# Designing a minibinder for a bacterial lysozyme

The target is a lysozyme from Gammaproteobacteria, or possibly one domain of it.

Target sequence: MEFVQERKNGITEFTASTLFGLDLTPFVTAVRSRITSSLEQHQFDALVMLAFNIGAGANGFADSSVVKMINDPTAKTNYPNLEAAWKAWNKSQGKVLKGLENRRACEWVVFSQGVYKKW

Starting binder sequence: DEIEEAIEEGKEFVEEVAKSASEPYRSLFRALRLEFDFLRDLKEELESFIDEAFDSEEERERQRRELYAALRAQIRKLIRFVLYLEEEDEAESQ

Co-folded model of the target and the binder:
Amino acid sequence: MEFVQERKNGITEFTASTLFGLDLTPFVTAVRSRITSSLEQHQFDALVMLAFNIGAGANGFADSSVVKMINDPTAKTNYPNLEAAWKAWNKSQGKVLKGLENRRACEWVVFSQGVYKKW
Amino acid sequence: DEIEEAIEEGKEFVEEVAKSASEPYRSLFRALRLEFDFLRDLKEELESFIDEAFDSEEERERQRRELYAALRAQIRKLIRFVLYLEEEDEAESQ
Repeated sequence: MEFVQERKNGITEFTASTLFGLDLTPFVTAVRSRITSSLEQHQFDALVMLAFNIGAGANGFADSSVVKMINDPTAKTNYPNLEAAWKAWNKSQGKVLKGLENRRACEWVVFSQGVYKKW
Repeated sequence: DEIEEAIEEGKEFVEEVAKSASEPYRSLFRALRLEFDFLRDLKEELESFIDEAFDSEEERERQRRELYAALRAQIRKLIRFVLYLEEEDEAESQ
């Protein structure tokens, strides 16, 4: 598998330490540590997908309006509801991408309905 | 192409991991399999953007190389995440 071969070919010690120390743990931990409300499994799964794509840290999932609104339904944000806060994550380098809009929509269906399908 | 093969191999890998997974990990692997479909859609969209946005074949080739490098990195990240979760599943199942 290409993945196994690339691990054997090596990454610089600095890069390897950074990637392995940060990338493998944060997404599930971010959801578990930041969400204080009860979650059904499909809601948890959707949040992990979101964190995986937008990043687990302060510039992404951890301090997002999505987290704020899940934890406090009365939270005041720039968004009228949770769906809007979720679907606002649709840009790469300042440009709206249809592929990001599509994945946010699919994630929202998983979160709101528990349906794990793109089709 | 090489990216499409990597996507299909990744989906098959996650499918195999999910077959022996316990809940709640099985549902999460089902969700993560969708990540490969998202990568395919994004690849196609960005390929089209490159073809339309740049006039020089040299610049289009450079942009495509960067795109494919980024996609490979995302596939690796996803595979590493699946492997990490598989280890957690095994540890919790024992």

All structures and binding changes here are computed rather than measured, and reflect how a predictive model judges each variant's interface.

1. Q: In the binder, Ala31 of helix 2 rests against target Met49 and Tyr116, while in helix 3 Arg76 grazes target Phe3 and Arg80 leans on it. What does A31L+R76K+R80Q do? A: Predicted affinity is far lower, and the variant is dropped. No reliable complex emerges. Leucine may crowd a space suited to alanine, but none of these substitutions is tested alone.

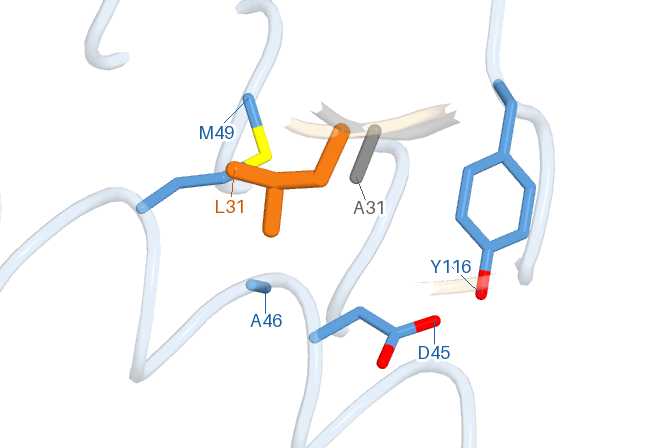
A31L on the parent's pose, with the old side chain gray, the new one orange, and target Asp45, Ala46, Met49 and Tyr116 blue. Throughout, dashed lines are the polar contacts of just the one model drawn; the text goes by what most predictions agree on, which may be fewer bonds.

2. Q: Binder Glu45, in helix 2, lies against target Leu97 and Lys98 and hydrogen-bonds to the backbone of Lys98 and Gly99. How does E45D fare? A: Computed binding goes down sharply, so the parent sequence stays. Aspartate retains only the Gly99 bond, and binder Phe49 leaves target Lys95. Since the charge is unchanged, the shorter reach is the likely cause.

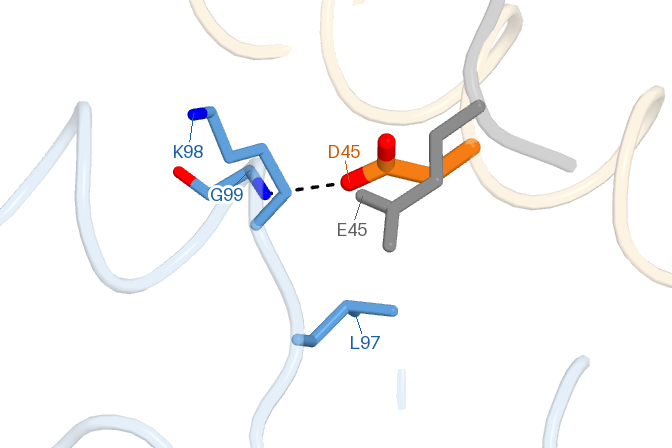
E45D beside target Leu97, Lys98 and Gly99.

3. Q: Binder Leu42, in helix 2, just brushes target Leu97. What follows from L42V? A: It is predicted to impair binding greatly and is discarded. Valine meets target Leu19 and binder Glu88 gains a salt bridge to target Arg32, while binder Phe49 loses target Lys95. These mixed changes do not explain so large a loss.

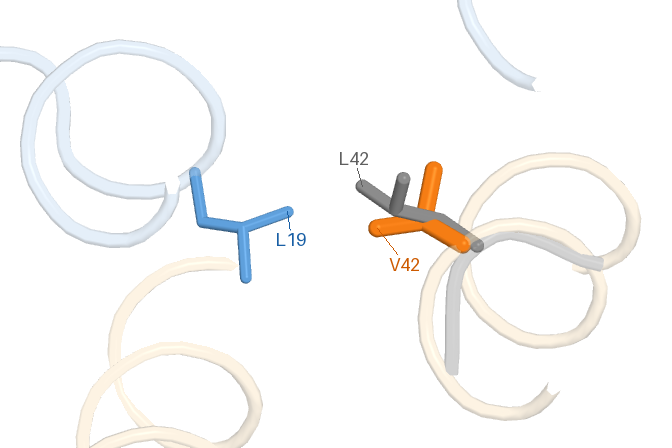
L42V with target Leu19.

4. Q: Binder Arg76 has only a glancing contact with target Phe3. What is the effect of R76L? A: It is expected to reduce affinity, so arginine stays. The binder shifts, and leucine grazes target Glu13. Losing a positive charge near this acidic residue may contribute, though the arginine makes no salt bridge to it.

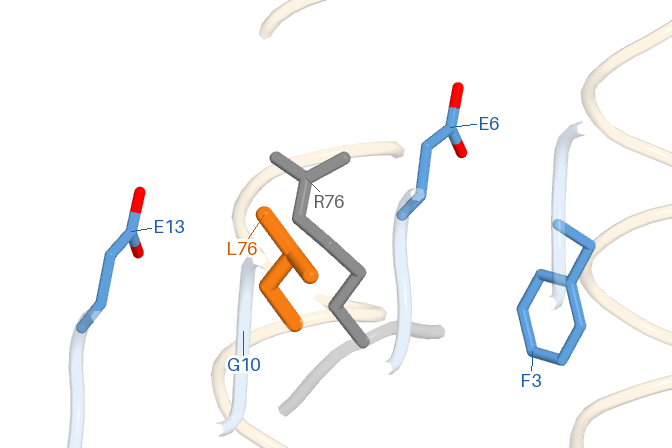
R76L near target Phe3, Glu6, Gly10 and Glu13.

5. Q: Binder Arg30 (helix 2) rests on target Tyr116, binder Leu42 brushes target Leu97, and binder Lys77 (helix 3) lies against target Phe27 and Phe52. What about R30V+L42M+K77R? A: Predicted affinity is higher, and this becomes the parent sequence. Valine keeps the Tyr116 contact, and methionine reaches target Thr18, Leu19, Leu97, Gly99 and Leu100. Arginine lies against target Phe20 and Phe52 and hydrogen-bonds to the backbone of Gly21 and Phe52. Binder Pro24 also gains a backbone hydrogen bond to target Gln41. Arginine's multiple donors plausibly suit backbone carbonyls, but no single substitution can be credited.

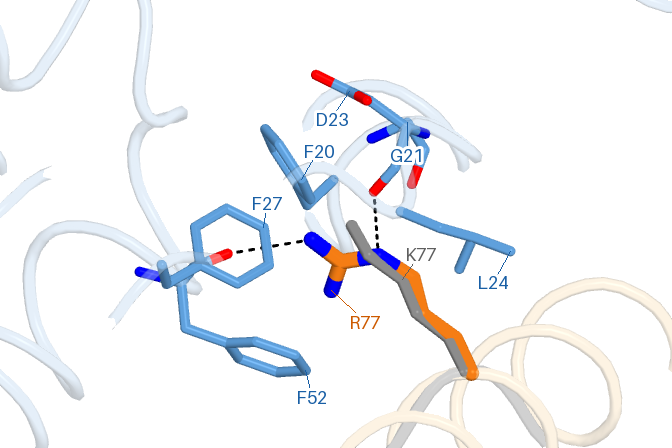
K77R among target Phe20, Gly21, Asp23, Leu24, Phe27 and Phe52.

6. Q: Binder Asp37 (helix 2) touches target Lys118, while binder Gln63 and Leu71 (helix 3) touch target Ile11 and Leu19, respectively. What does D37E+Q63I+L71I do? A: Computed binding is about the same, and the parent sequence stands. The longer glutamate forms a salt bridge with Lys118, but the isoleucines only skim target Thr12 and Leu19. The effects may cancel, or each may be small.

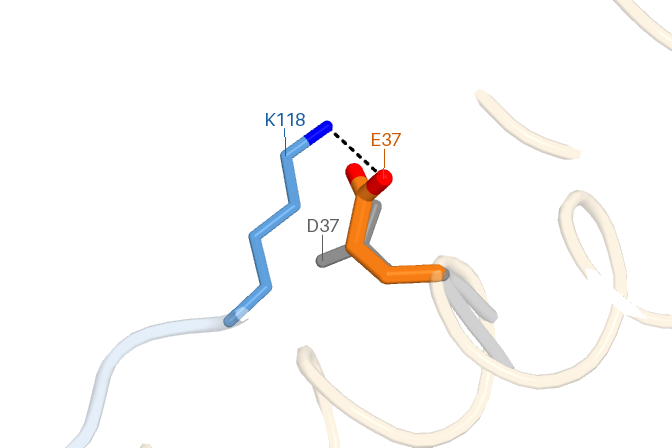
D37E with target Lys118.

7. Q: Binder Phe49 (helix 2) now only grazes target Ile11 and Lys95. In helix 3, binder Glu66 hydrogen-bonds to target Thr12, and binder Leu85 brushes target Val28. How does F49Y+E66Q+L85Q fare? A: It is predicted to impair binding and is set aside. Tyrosine meets target Phe14 and Gln85 settles on Val28, but the Thr12 bond disappears. Binder Ser27 gains a hydrogen bond to target Gln41, while binder Ala31 and Phe81 lose target Met49 and Phe52, respectively. The lost hydrophobic packing may outweigh the gains.

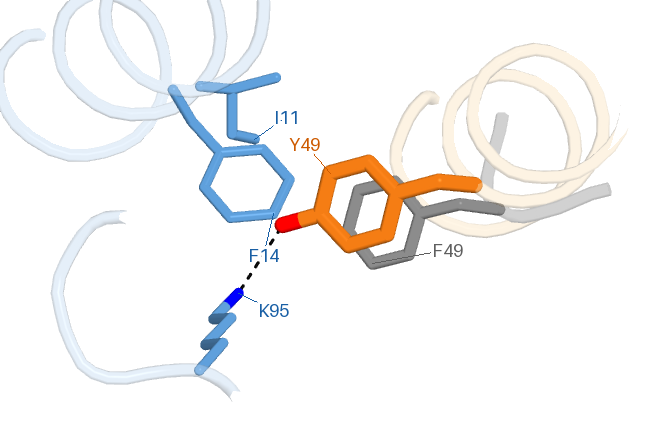
F49Y near target Ile11, Phe14 and Lys95.

8. Q: Binder Leu28 (helix 2) sits against target Asp45 and Val48. Binder Leu71 and Gln74 (helix 3) both touch target Leu19, with Gln74 hydrogen-bonding to its backbone. What happens with L28I+L71K+Q74N? A: Predicted affinity is much lower, and the parent sequence stays. The binder moves: isoleucine meets target Phe44, binder Arg80 meets target Leu22, and the bond from binder Pro24 is lost. Neither Lys71 nor Asn74 holds a lasting contact. Altered branching at 28 or the release of Leu19 could be responsible.

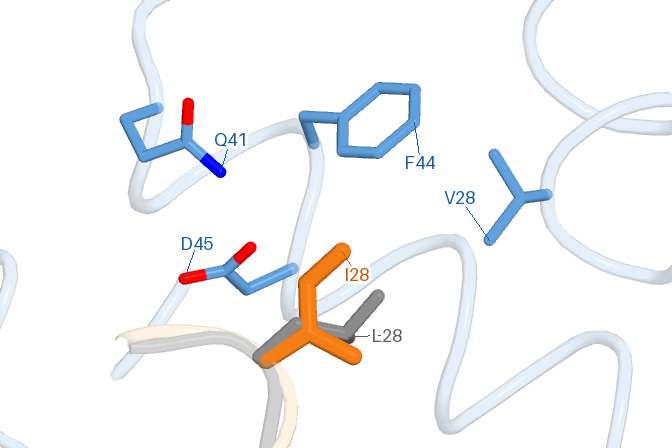
L28I near target Val28, Gln41, Phe44 and Asp45.

9. Q: Binder Leu78, in helix 3, rests on target Phe52. What does L78M do? A: Computed binding goes down, and the variant is dropped. Methionine still touches Phe52, and binder Gln74 gains contact with target Phe20. The contacts do not explain the loss, although a longer, more flexible side chain may fit less well.

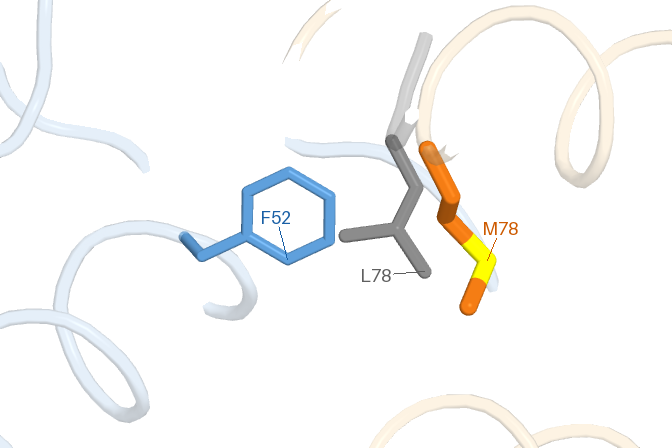
L78M with target Phe52.

10. Q: Binder Leu85 lightly touches target Val28. What comes of L85H? A: It is expected to reduce affinity and is not kept. Histidine settles on Val28 and binder Ser27 bonds to target Gln41, but binder Ala31, Met42 and Phe81 lose target Met49, Leu100 and Phe52, respectively. Much of this echoes variant 7, suggesting that a polar residue at 85 disturbs packing elsewhere.

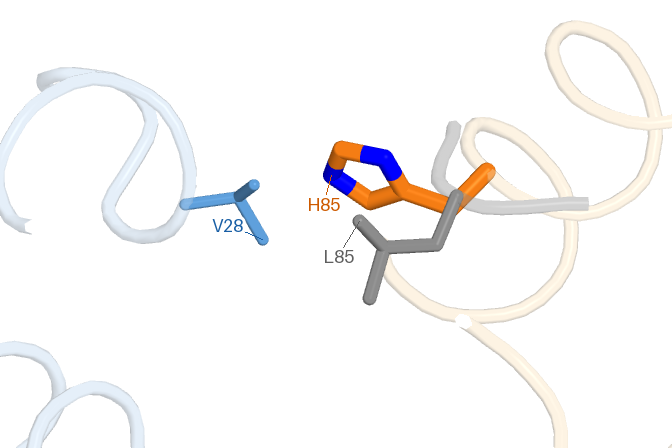
L85H with target Val28.

11. Q: Binder Ala73, in helix 3, has no lasting contact with the target. What about A73F? A: Predicted affinity is essentially unchanged, so alanine stays. Phenylalanine finds no steady partner either, probably because this position lies outside the interface.

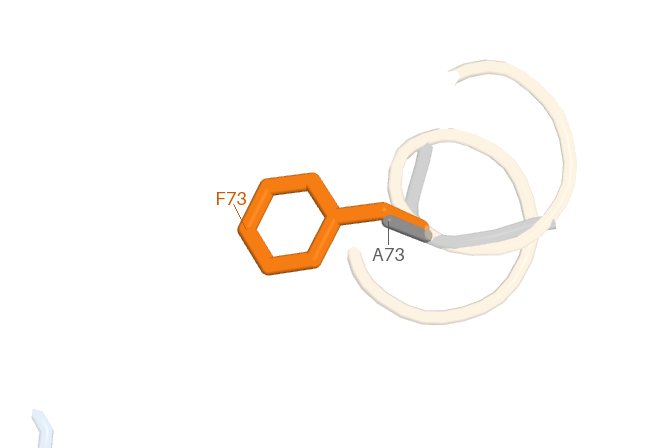
A73F, with no target residue near enough to draw.

12. Q: Binder Leu34, in helix 2, contacts target Met49, Tyr116, Lys117 and Lys118. How does L34D fare? A: It is predicted to impair binding severely and is discarded. The binder can no longer be placed with confidence. Despite the nearby lysines, this site probably needs nonpolar bulk, and burying a carboxylate is costly.

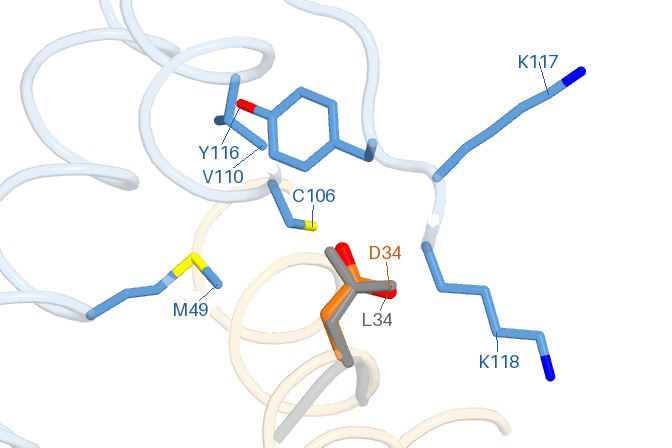
L34D on the parent's pose, with target Met49, Cys106, Val110, Tyr116, Lys117 and Lys118.

13. Q: Binder Met42 touches target Thr18, Leu19, Leu97, Gly99 and Leu100. What is the effect of M42S? A: Computed binding holds about level, and methionine is retained. Serine merely grazes target Arg103, so methionine's broad contacts seem to add little. Size alone therefore cannot explain the loss with valine in variant 3; its branching near the backbone, or the different parent sequence, may matter.

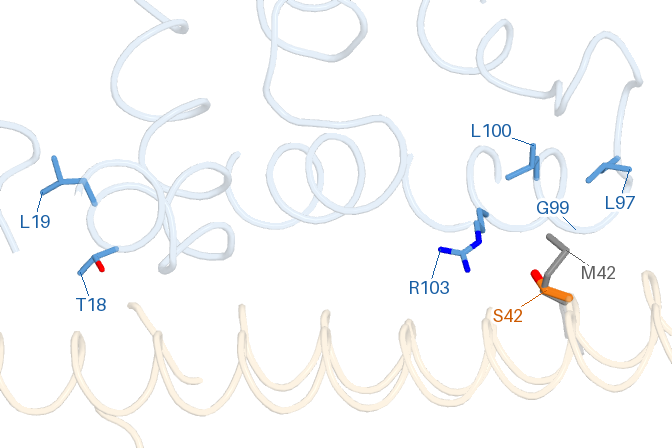
M42S among target Thr18, Leu19, Leu97, Gly99, Leu100 and Arg103.

14. Q: Binder Glu45 contacts target Leu97, Lys98 and Gly99, binder Ile50 (helix 2) skims target Ile11, and binder Phe81 (helix 3) lies against target Phe27, Val48 and Phe52. What does E45T+I50M+F81Y do? A: Predicted affinity is lower, and the parent sequence stands. Threonine keeps only the Gly99 backbone bond, Met50 has no steady partner, and binder Phe38 loses target Met49. Tyrosine keeps Phe27 and Phe52, gives up Val48, and hydrogen-bonds to the backbone of target Phe27 and Val28. Variant 2 makes lost reach at 45 a plausible contributor.

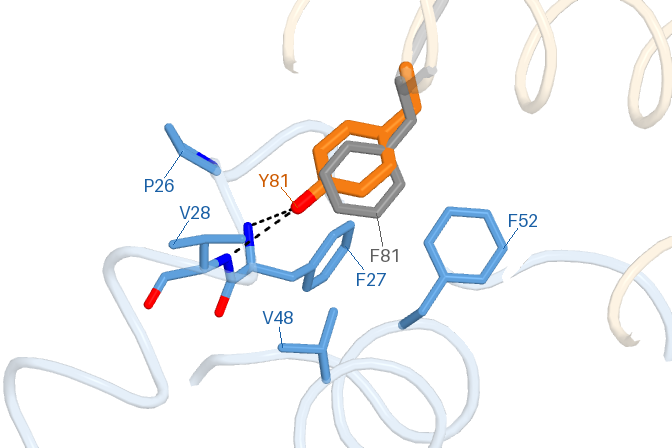
F81Y among target Pro26, Phe27, Val28, Val48 and Phe52.

15. Q: Binder Glu45 hydrogen-bonds to the backbone of target Lys98 and Gly99. What follows from E45Y? A: Computed binding goes down steeply, so glutamate stays. Tyrosine only brushes Lys98, both bonds vanish, and binder Met42 loses target Leu100. Length alone seems insufficient: the site apparently favors a carboxylate on a flexible arm.

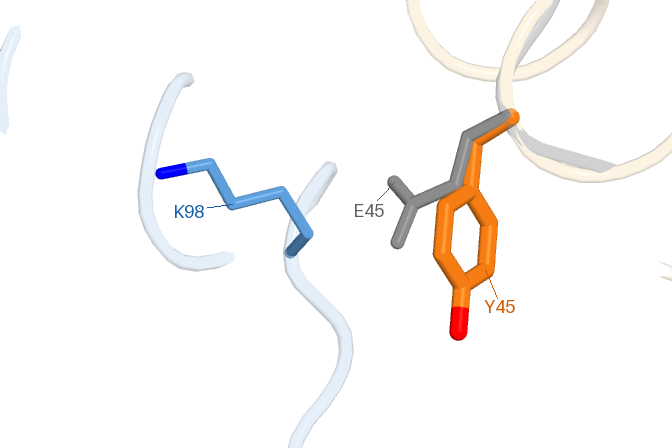
E45Y with target Lys98.

16. Q: Binder Leu78 lies against target Phe52. What happens with L78T? A: It is expected to enhance affinity and is carried forward. Threonine keeps the Phe52 contact as the binder shifts, and binder Pro24 loses its bond to target Gln41. The contacts do not explain the gain, but given the result with methionine, a compact side chain may let the helix seat better.

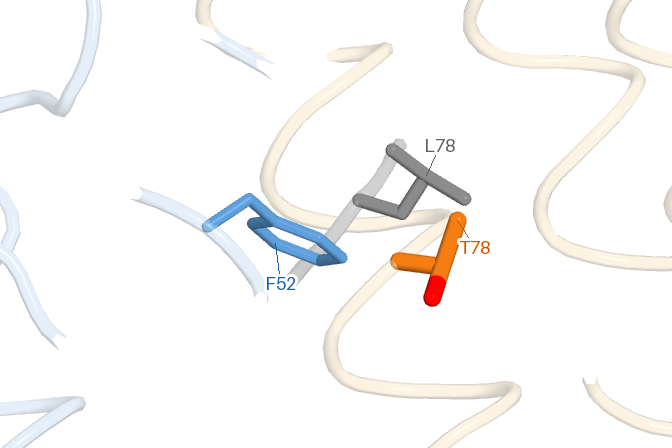
L78T with target Phe52.

The best design overall is variant 16, which carries R30V+L42M+K77R+L78T. Its predicted affinity is far higher than that of the starting binder, and its interface is modelled with confidence.

Final sequence: DEIEEAIEEGKEFVEEVAKSASEPYRSLFVALRLEFDFLRDMKEELESFIDEAFDSEEERERQRRELYAALRAQIRRTIRFVLYLEEEDEAESQ

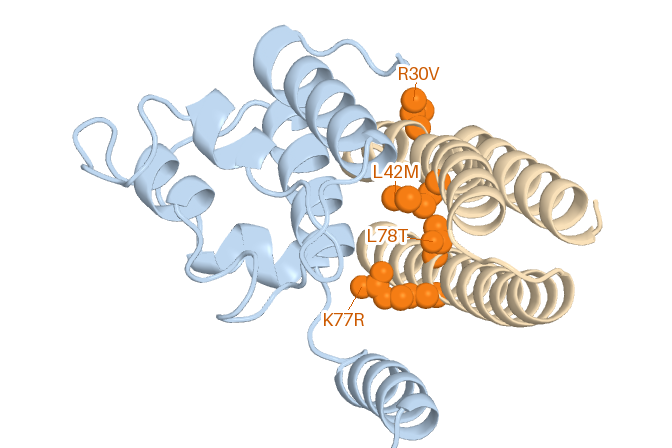
The final complex, with the target pale blue, the binder pale orange, and side chains that differ from the start as orange spheres.

On binder helix 2, the predictions favor a nonpolar face. Leu28 covers target Val48, while Val30, Ala31, Leu34 and Phe38 cover the patch formed by target Met49, Cys106, Tyr116 and Trp119. Polar contacts flank this face: binder Ser27, Glu35 and Asp41 pair with target Asp45, Arg103 and Asn102, respectively, though none is tested by substitution. At binder position 45, glutamate is favored over every alternative tried, probably because it reaches the backbone of both target Lys98 and Gly99.

On binder helix 3, the predictions favor surrounding target Phe52 with a compact Thr78, an aromatic Phe81 and a backbone-bonding Arg77, although only threonine's benefit is isolated. Binder position 42 accepts methionine or serine, and 73 accepts alanine or phenylalanine.

The predictions argue against aspartate at binder position 34, valine at 42, shorter or aromatic residues at 45, leucine at 76, methionine at 78 and histidine at 85. Extra bulk at 31 is also suspect, though it is tested only in combination.